Student: A lysine at the tip of a loop, the usual lipoyl carrier in this protein family, marks our site on glycine cleavage system protein H from an unclassified Desulfovibrio.

The target sequence, possibly one domain of the protein, is: MSLIPEDLRYSKDHMWVRMKDGEAVIGVTDYAQAQMDGITYMRIPSAGSHLAVGEVCGMVESSKPTKDLICPVKGEVAEANVALDSTPELCNKDPYGKGWILRIKTVEAPKDLMDAAAYADFCKTASK

The starting design, a 63-residue minibinder, is: SISPREAIRMIRREGFFLVQELRNEIRSRVSDPGLAERLVERLGRIKNAFNARMSRLEREVSQ

Tutor: That lysine is target Lys64, and the binder lays two helices across the nearby strands and loops. All structures here, and all verdicts on binding, are computed rather than measured. Each trial mutates the best design so far, called the reference, and is compared with it.

Student: What does Arg9Glu/Glu58Leu do to the binder?

Tutor: Predicted binding is reduced. In the reference, binder Arg9 rests against target Glu61 and hydrogen-bonds to Thr66 and the backbone of Ser62 and Lys64, while binder Glu58 also bonds to target Thr66. The variant cannot be placed reliably. Glutamate may repel Glu61, and leucine's side chain cannot hydrogen-bond, but their effects are not separated.

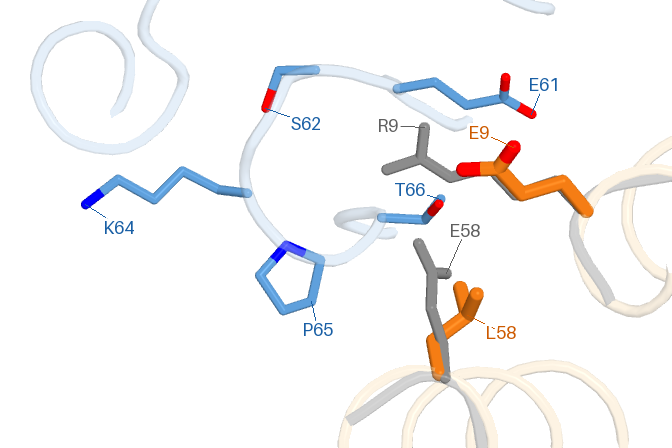
Arg9Glu/Glu58Leu is overlaid on the reference pose near target Glu61, Lys64 and Thr66, with old side chains gray, new ones orange and target residues blue. Dashes in these pictures mark polar contacts in a single prediction; some don't hold up in repeat predictions, and the text doesn't count them.

Student: And Gln20Lys, in the first helix?

Tutor: It is a poorer predicted binder. Binder Gln20 lies against target Pro45 and hydrogen-bonds to Ser49. With lysine, the docking is uncertain; a neutral amide perhaps suits this uncharged spot better than a longer, charged chain.

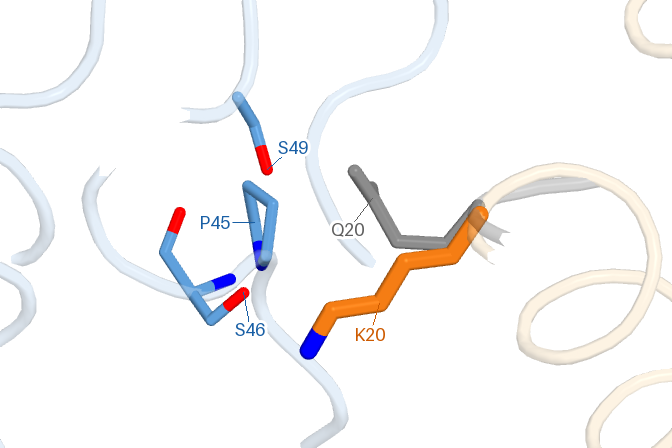
Gln20Lys is superimposed on the reference pose beside target Pro45, Ser46 and Ser49.

Student: How does Arg27Lys fare?

Tutor: The calculation disfavors it. Binder Arg27 leans on target His50, and no dependable arrangement emerges with lysine. Since the charge is preserved, arginine's flat end may be the better partner for the histidine ring.

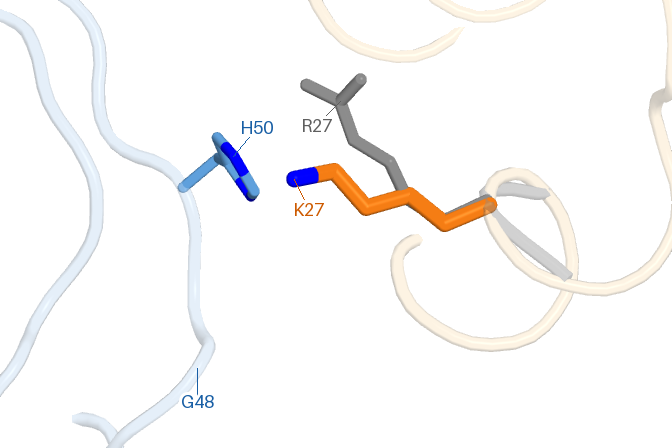
Arg27Lys is laid onto the reference pose near target Gly48 and His50.

Student: What about Phe16Asp?

Tutor: Predicted affinity falls. The binder's Phe16 ring covers target Arg43, Ile44, Pro45, Cys57, Gly58 and Met59. The variant has no trustworthy placement, plausibly because a small carboxylate covers little of that surface and is costly to remove from water.

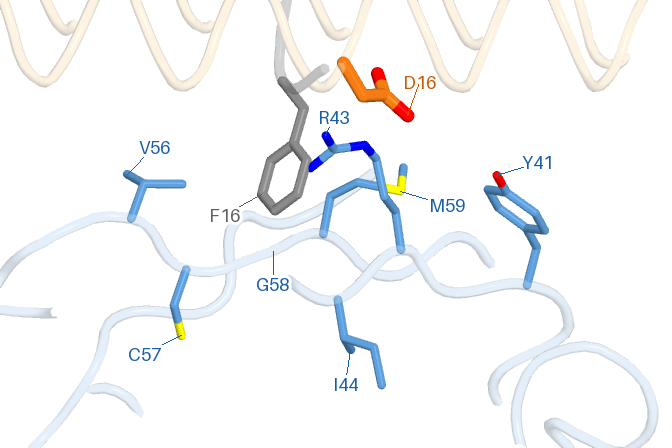
Phe16Asp is shown with target Arg43, Ile44, Gly58 and Met59.

Student: In the second helix, what follows from Arg42Glu?

Tutor: It is predicted to bind worse, so the starting design remains the reference. Binder Arg42 has no lasting contact with the target, yet reversing its charge leaves the complex uncertain. The contacts do not explain this.

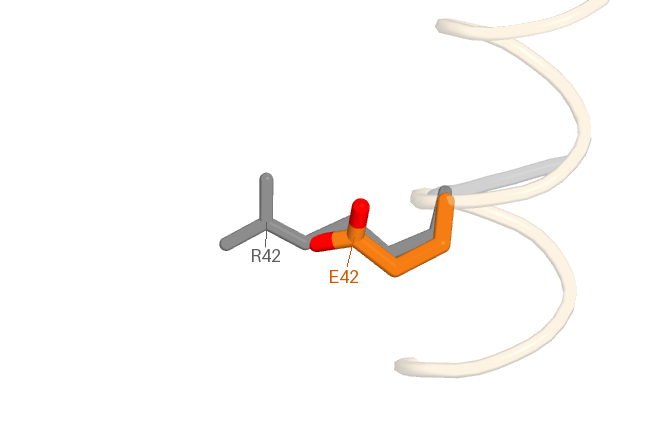
Arg42Glu is overlaid on the reference pose, with no target residue near enough to draw.

Student: What happens with Arg27Trp/Asn51Met?

Tutor: Predicted binding is improved, and both mutations enter the reference. Binder Trp27 keeps the packing against target His50 and adds a hydrogen bond to it. Binder Met51 gives up asparagine's hydrogen bond to target Asp68, still touches Val56 and Asp68, and reaches Met59. Elsewhere, binder Arg13 gains contact with target Met59, while binder Arg9 loses its bond to target Thr66. Broader nonpolar contact may help, though neither mutation can be credited alone.

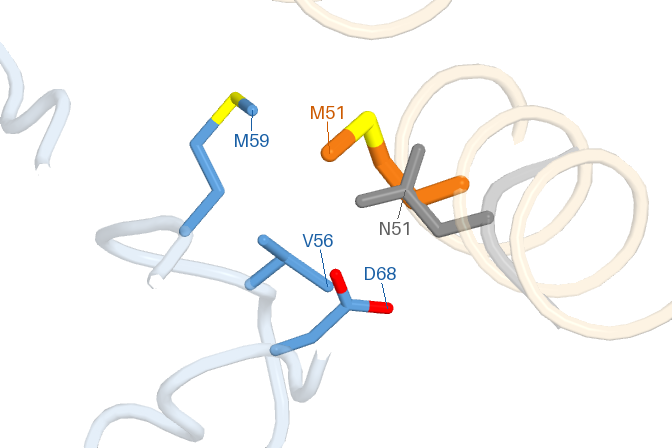
Asn51Met appears beside target Val56, Met59 and Asp68.

Student: How does Arg5Met/Arg12Gln compare with that?

Tutor: Predicted affinity falls sharply. Binder Arg5 hydrogen-bonds to the target backbone at Ser62 and Ser63. Binder Arg12 lies along target Met59, bonds to Thr66 and forms a salt bridge with Asp68. No convincing complex emerges without them, perhaps because both the loop bonds and the charge pairing are sacrificed.

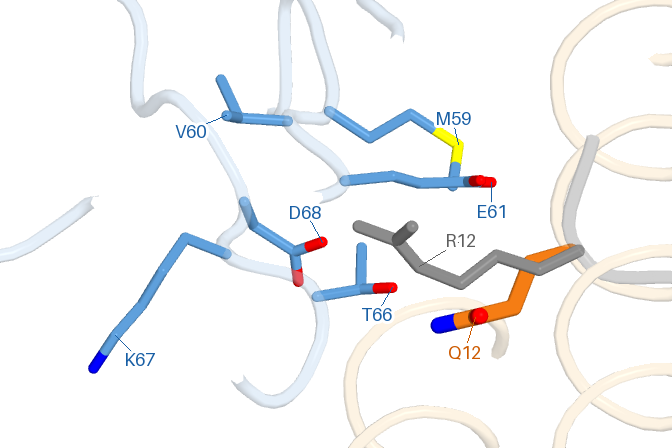
Arg12Gln is shown among target Met59, Thr66 and Asp68.

Student: What about Arg9Gln?

Tutor: This is disfavored by the calculation. Binder Gln9 still touches target Glu61 but lacks arginine's hydrogen bonds to the Ser62 and Lys64 backbone. Glutamine is probably too short to reach into that loop.

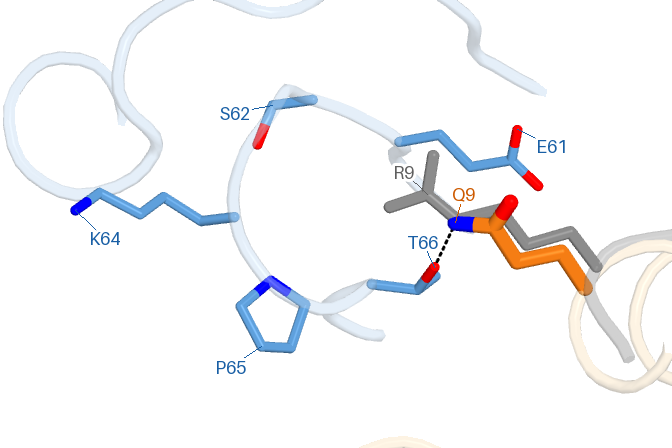
Arg9Gln faces target Glu61, Ser62 and Lys64.

Student: And Phe17Val?

Tutor: Predicted affinity rises, and the mutation is carried forward. Binder Phe17 only grazes target Arg43, whereas valine settles against it. The compact, branched side chain may fit beside the arginine more easily than a bulky ring does.

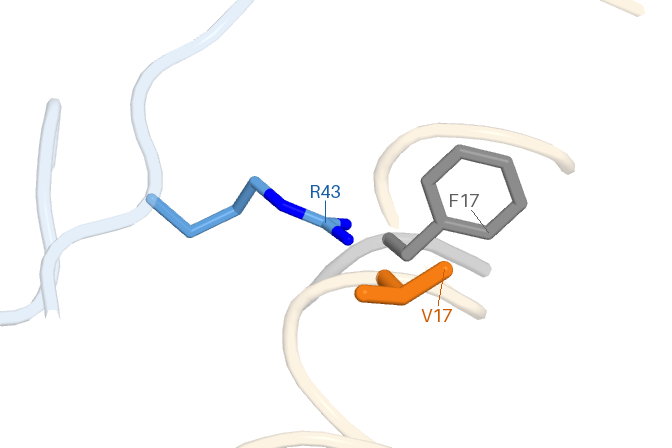
Phe17Val sits next to target Arg43.

Student: What does Arg12Met do?

Tutor: It makes a poorer predicted binder. Methionine preserves the packing against target Met59 and Thr66 but loses the salt bridge to Asp68. Binder Phe16 also loses touch with target Met59, although binder Arg9 and Glu58 gain bonds to target Thr66. This suggests that position 12 needs its charge as well as its length.

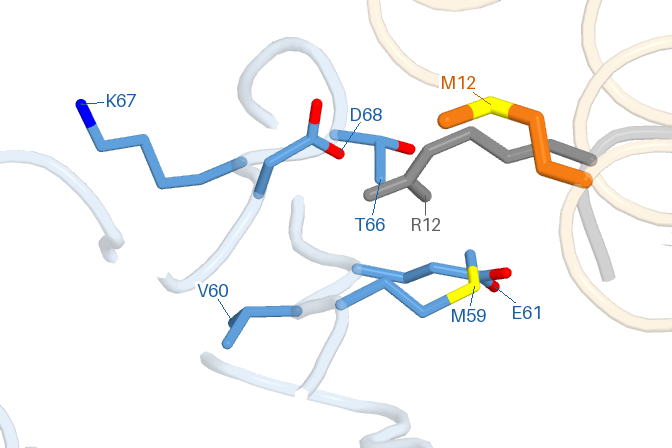
Arg12Met is drawn with target Met59, Thr66 and Asp68.

Student: How about Lys47Arg/Glu58Arg/Arg59Ser?

Tutor: Predicted binding is reduced. Binder Arg47 retains the salt bridge to target Glu55, but loses lysine's packing and its bond to the Val56 backbone. Binder Arg58 bonds to the backbone of target Thr66 instead of its side chain, and binder Ser59 gives up the contact with target Pro65. Binder Arg9 gains a salt bridge to target Glu61, but binder Arg5, Arg9 and Met51 each shed contacts. No single mutation can be blamed.

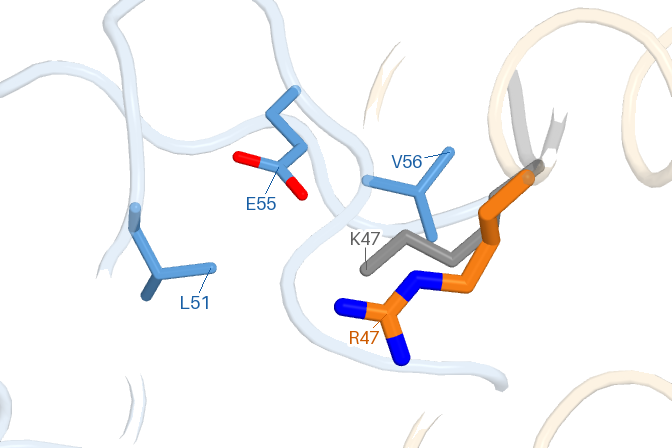
Lys47Arg is shown near target Leu51, Glu55 and Val56.

Student: What is the result of Phe16Arg?

Tutor: It is predicted to bind far worse. In this reference, binder Phe16 covers target Arg43, Val56, Gly58 and Met59. The variant's position is unresolved, but arginine would presumably bring positive charge onto a largely nonpolar patch, next to the target's own arginine.

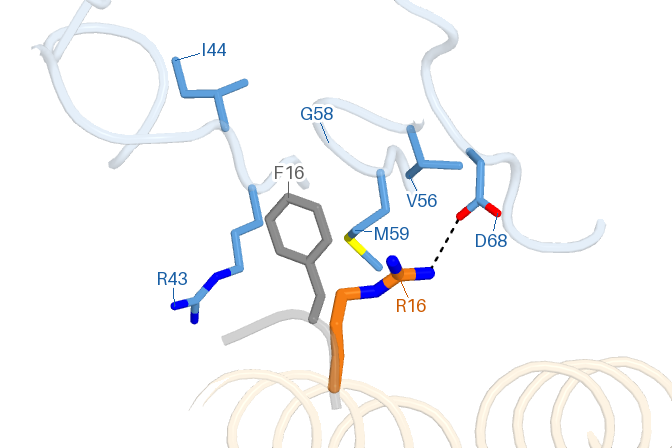
Phe16Arg appears with target Arg43, Val56, Gly58 and Met59.

Student: And Arg12Met/Arg13Ile/Phe16Thr?

Tutor: The calculation strongly disfavors it. Binder Arg13 normally rests on target Tyr41 and Met59 and pairs with Glu61. This trial removes that charge, the charge facing target Asp68, and the binder's Phe16 ring, leaving no reliable docking. The losses probably compound, although the share due to Arg13Ile is unknown.

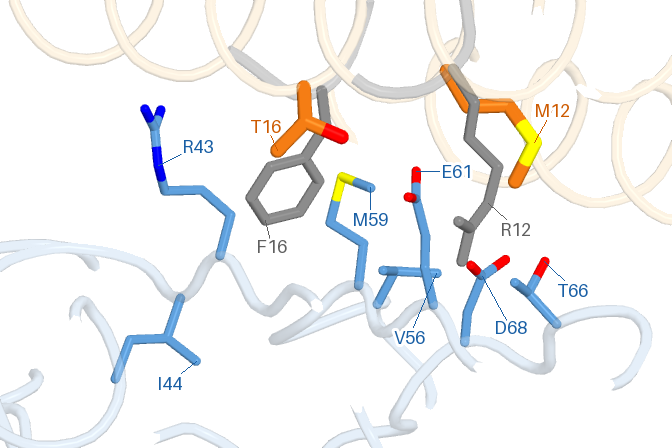
Phe16Thr and Arg12Met are overlaid on the reference pose near target Arg43, Met59 and Asp68.

Student: What about Phe16Lys?

Tutor: Predicted binding is greatly reduced. The ring over target Val56, Gly58 and Met59 is gone, and the binder finds no well-defined position. Aspartate, arginine and lysine all fare poorly here, suggesting that the patch prefers a broad nonpolar face to either charge.

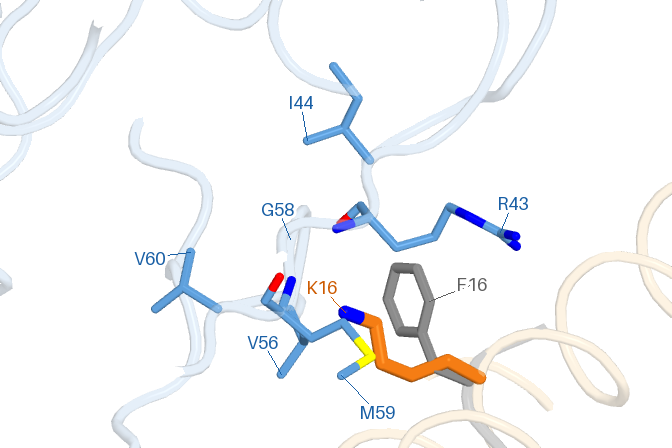
Phe16Lys is superimposed on the reference pose by target Arg43, Val56 and Met59.

Student: How does Lys47Asn turn out?

Tutor: Predicted affinity falls. Binder Lys47 lies along target Glu55 and Val56, pairing with the former and bonding to the latter's backbone. Asparagine merely brushes Val56, probably lacking both reach and charge. Contacts also shift along the binder's first helix, with gains at Arg9 and Phe16 and a loss at Arg13.

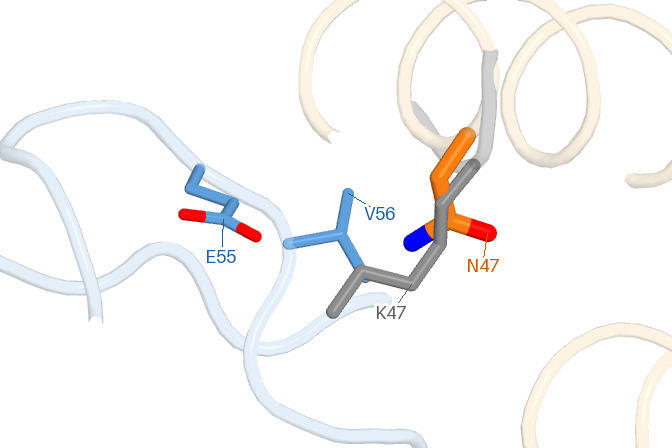
Lys47Asn is drawn beside target Glu55 and Val56.

Student: What happens with Arg23Gln?

Tutor: It is a far better predicted binder and becomes the reference. Binder Arg23 forms a salt bridge with target Glu55 and bonds to the His50 backbone; glutamine simply hydrogen-bonds to Glu55. Those contacts do not explain so large a gain. Possibly, with binder Lys47 already pairing with that glutamate, a neutral partner is easier to accommodate than another positive charge.

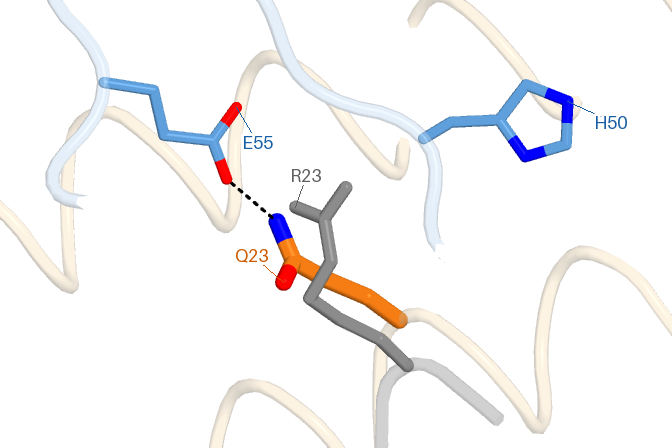
Arg23Gln is shown with target His50 and Glu55.

Student: And Val19Ile/Val40Ala/Arg53Glu?

Tutor: The calculation favors the set, and all three are kept. Binder Val40 only skims target His50, and none of the new residues touches the target consistently. Binder Arg9 regains its bond to target Thr66, while binder Arg13 and Arg59 lose contact with target Met59 and Pro65, respectively. The interface offers no clear explanation; an effect within the binder's helices is possible.

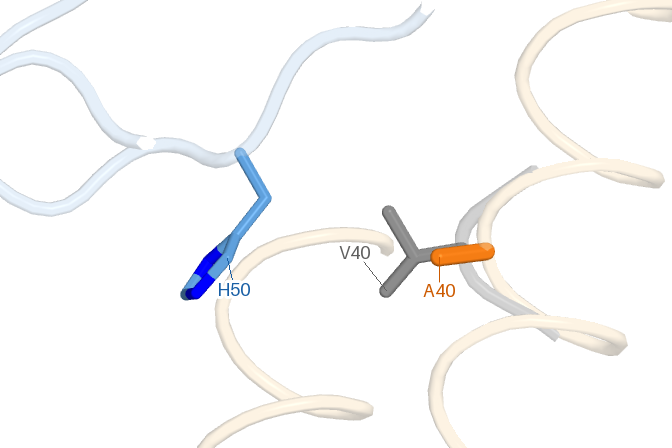
Val40Ala appears near target His50.

Student: What does Asn48Thr do?

Tutor: The variant is predicted to bind worse. Binder Asn48 hydrogen-bonds to the backbone of target Gly54 and Val56 while touching Glu55. Threonine bonds to and rests against Val56 alone, although binder Glu58 gains contact with target Pro65. Asparagine's amide seems better shaped to span this stretch of backbone.

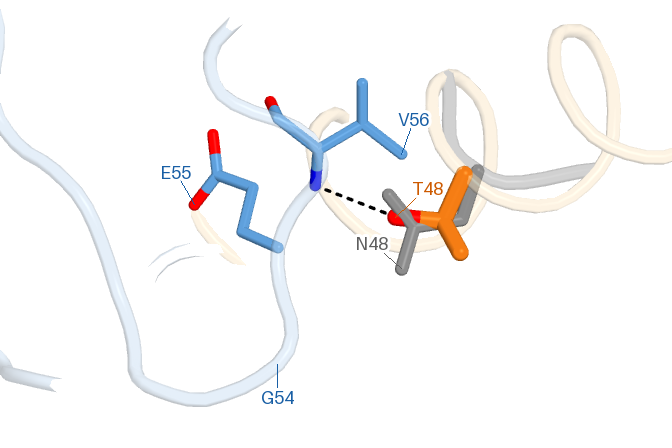
Asn48Thr faces target Gly54, Glu55 and Val56.

Student: How does Arg9Lys/Asn48Ile fare?

Tutor: Predicted binding is reduced. Binder Lys9 still touches target Glu61, and binder Ile48 touches target Glu55, but the hydrogen bonds from both positions disappear. Lysine lacks arginine's spread of donors and isoleucine's side chain has none, so either mutation or both may be responsible.

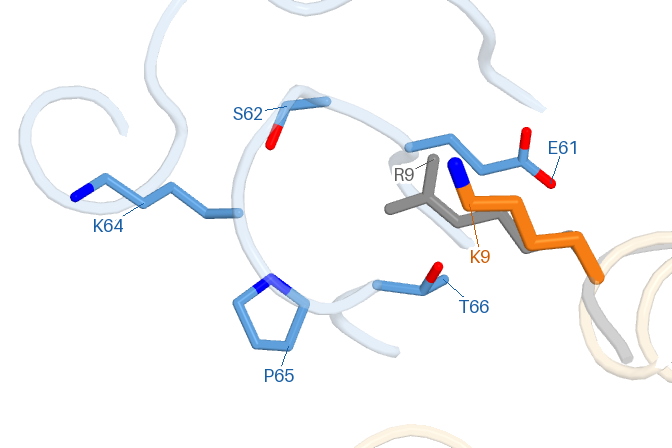
Arg9Lys is shown with target Glu61, Ser62, Lys64 and Thr66.

Student: Which design comes out best overall?

Tutor: The one carrying Phe17Val/Val19Ile/Arg23Gln/Arg27Trp/Val40Ala/Asn51Met/Arg53Glu, which is predicted to bind far better than the start.

Its sequence is: SISPREAIRMIRREGFVLIQELQNEIWSRVSDPGLAERLAERLGRIKNAFMAEMSRLEREVSQ

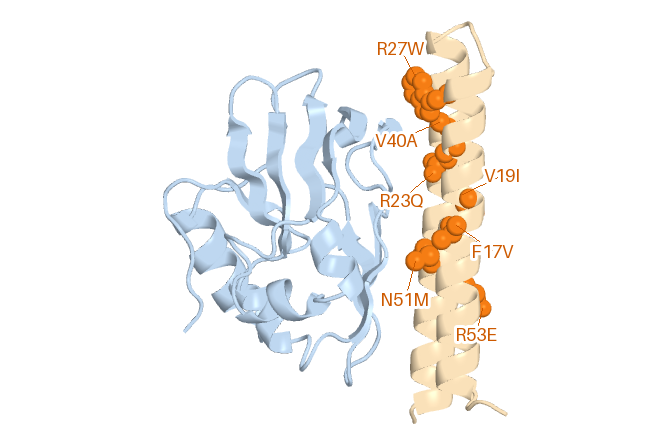
The whole final complex shows the target in pale blue and the binder in pale orange, with side chains that differ from the start as orange spheres.

Student: So what does this target want from a binder?

Tutor: The predictions favor a nonpolar center surrounded by well-matched polar contacts. At the center, binder Phe16 covers the patch around target Val56, Gly58 and Met59, with compact binder Val17 against target Arg43. Long, positive side chains at binder positions 12, 13 and 47 pair with target Asp68, Glu61 and Glu55, respectively, while neutral glutamine is preferred to arginine at binder position 23.

The target's backbone appears important too: binder Arg5 and Arg9 bond to the Lys64 loop, and binder Asn48 spans target Gly54 and Val56. Binder Glu58 bonds to target Thr66, though, like binder Arg5 and Arg13, it is never changed alone. Binder Trp27 against target His50 and binder Met51 against target Val56 and Met59 are favored as a pair.

The predictions argue against putting charge at binder position 16, removing it at 12 or 47, placing lysine at 20 or 27, or replacing the side chains that bond to the target's backbone. Even positions off the interface deserve care, as Arg42Glu suggests.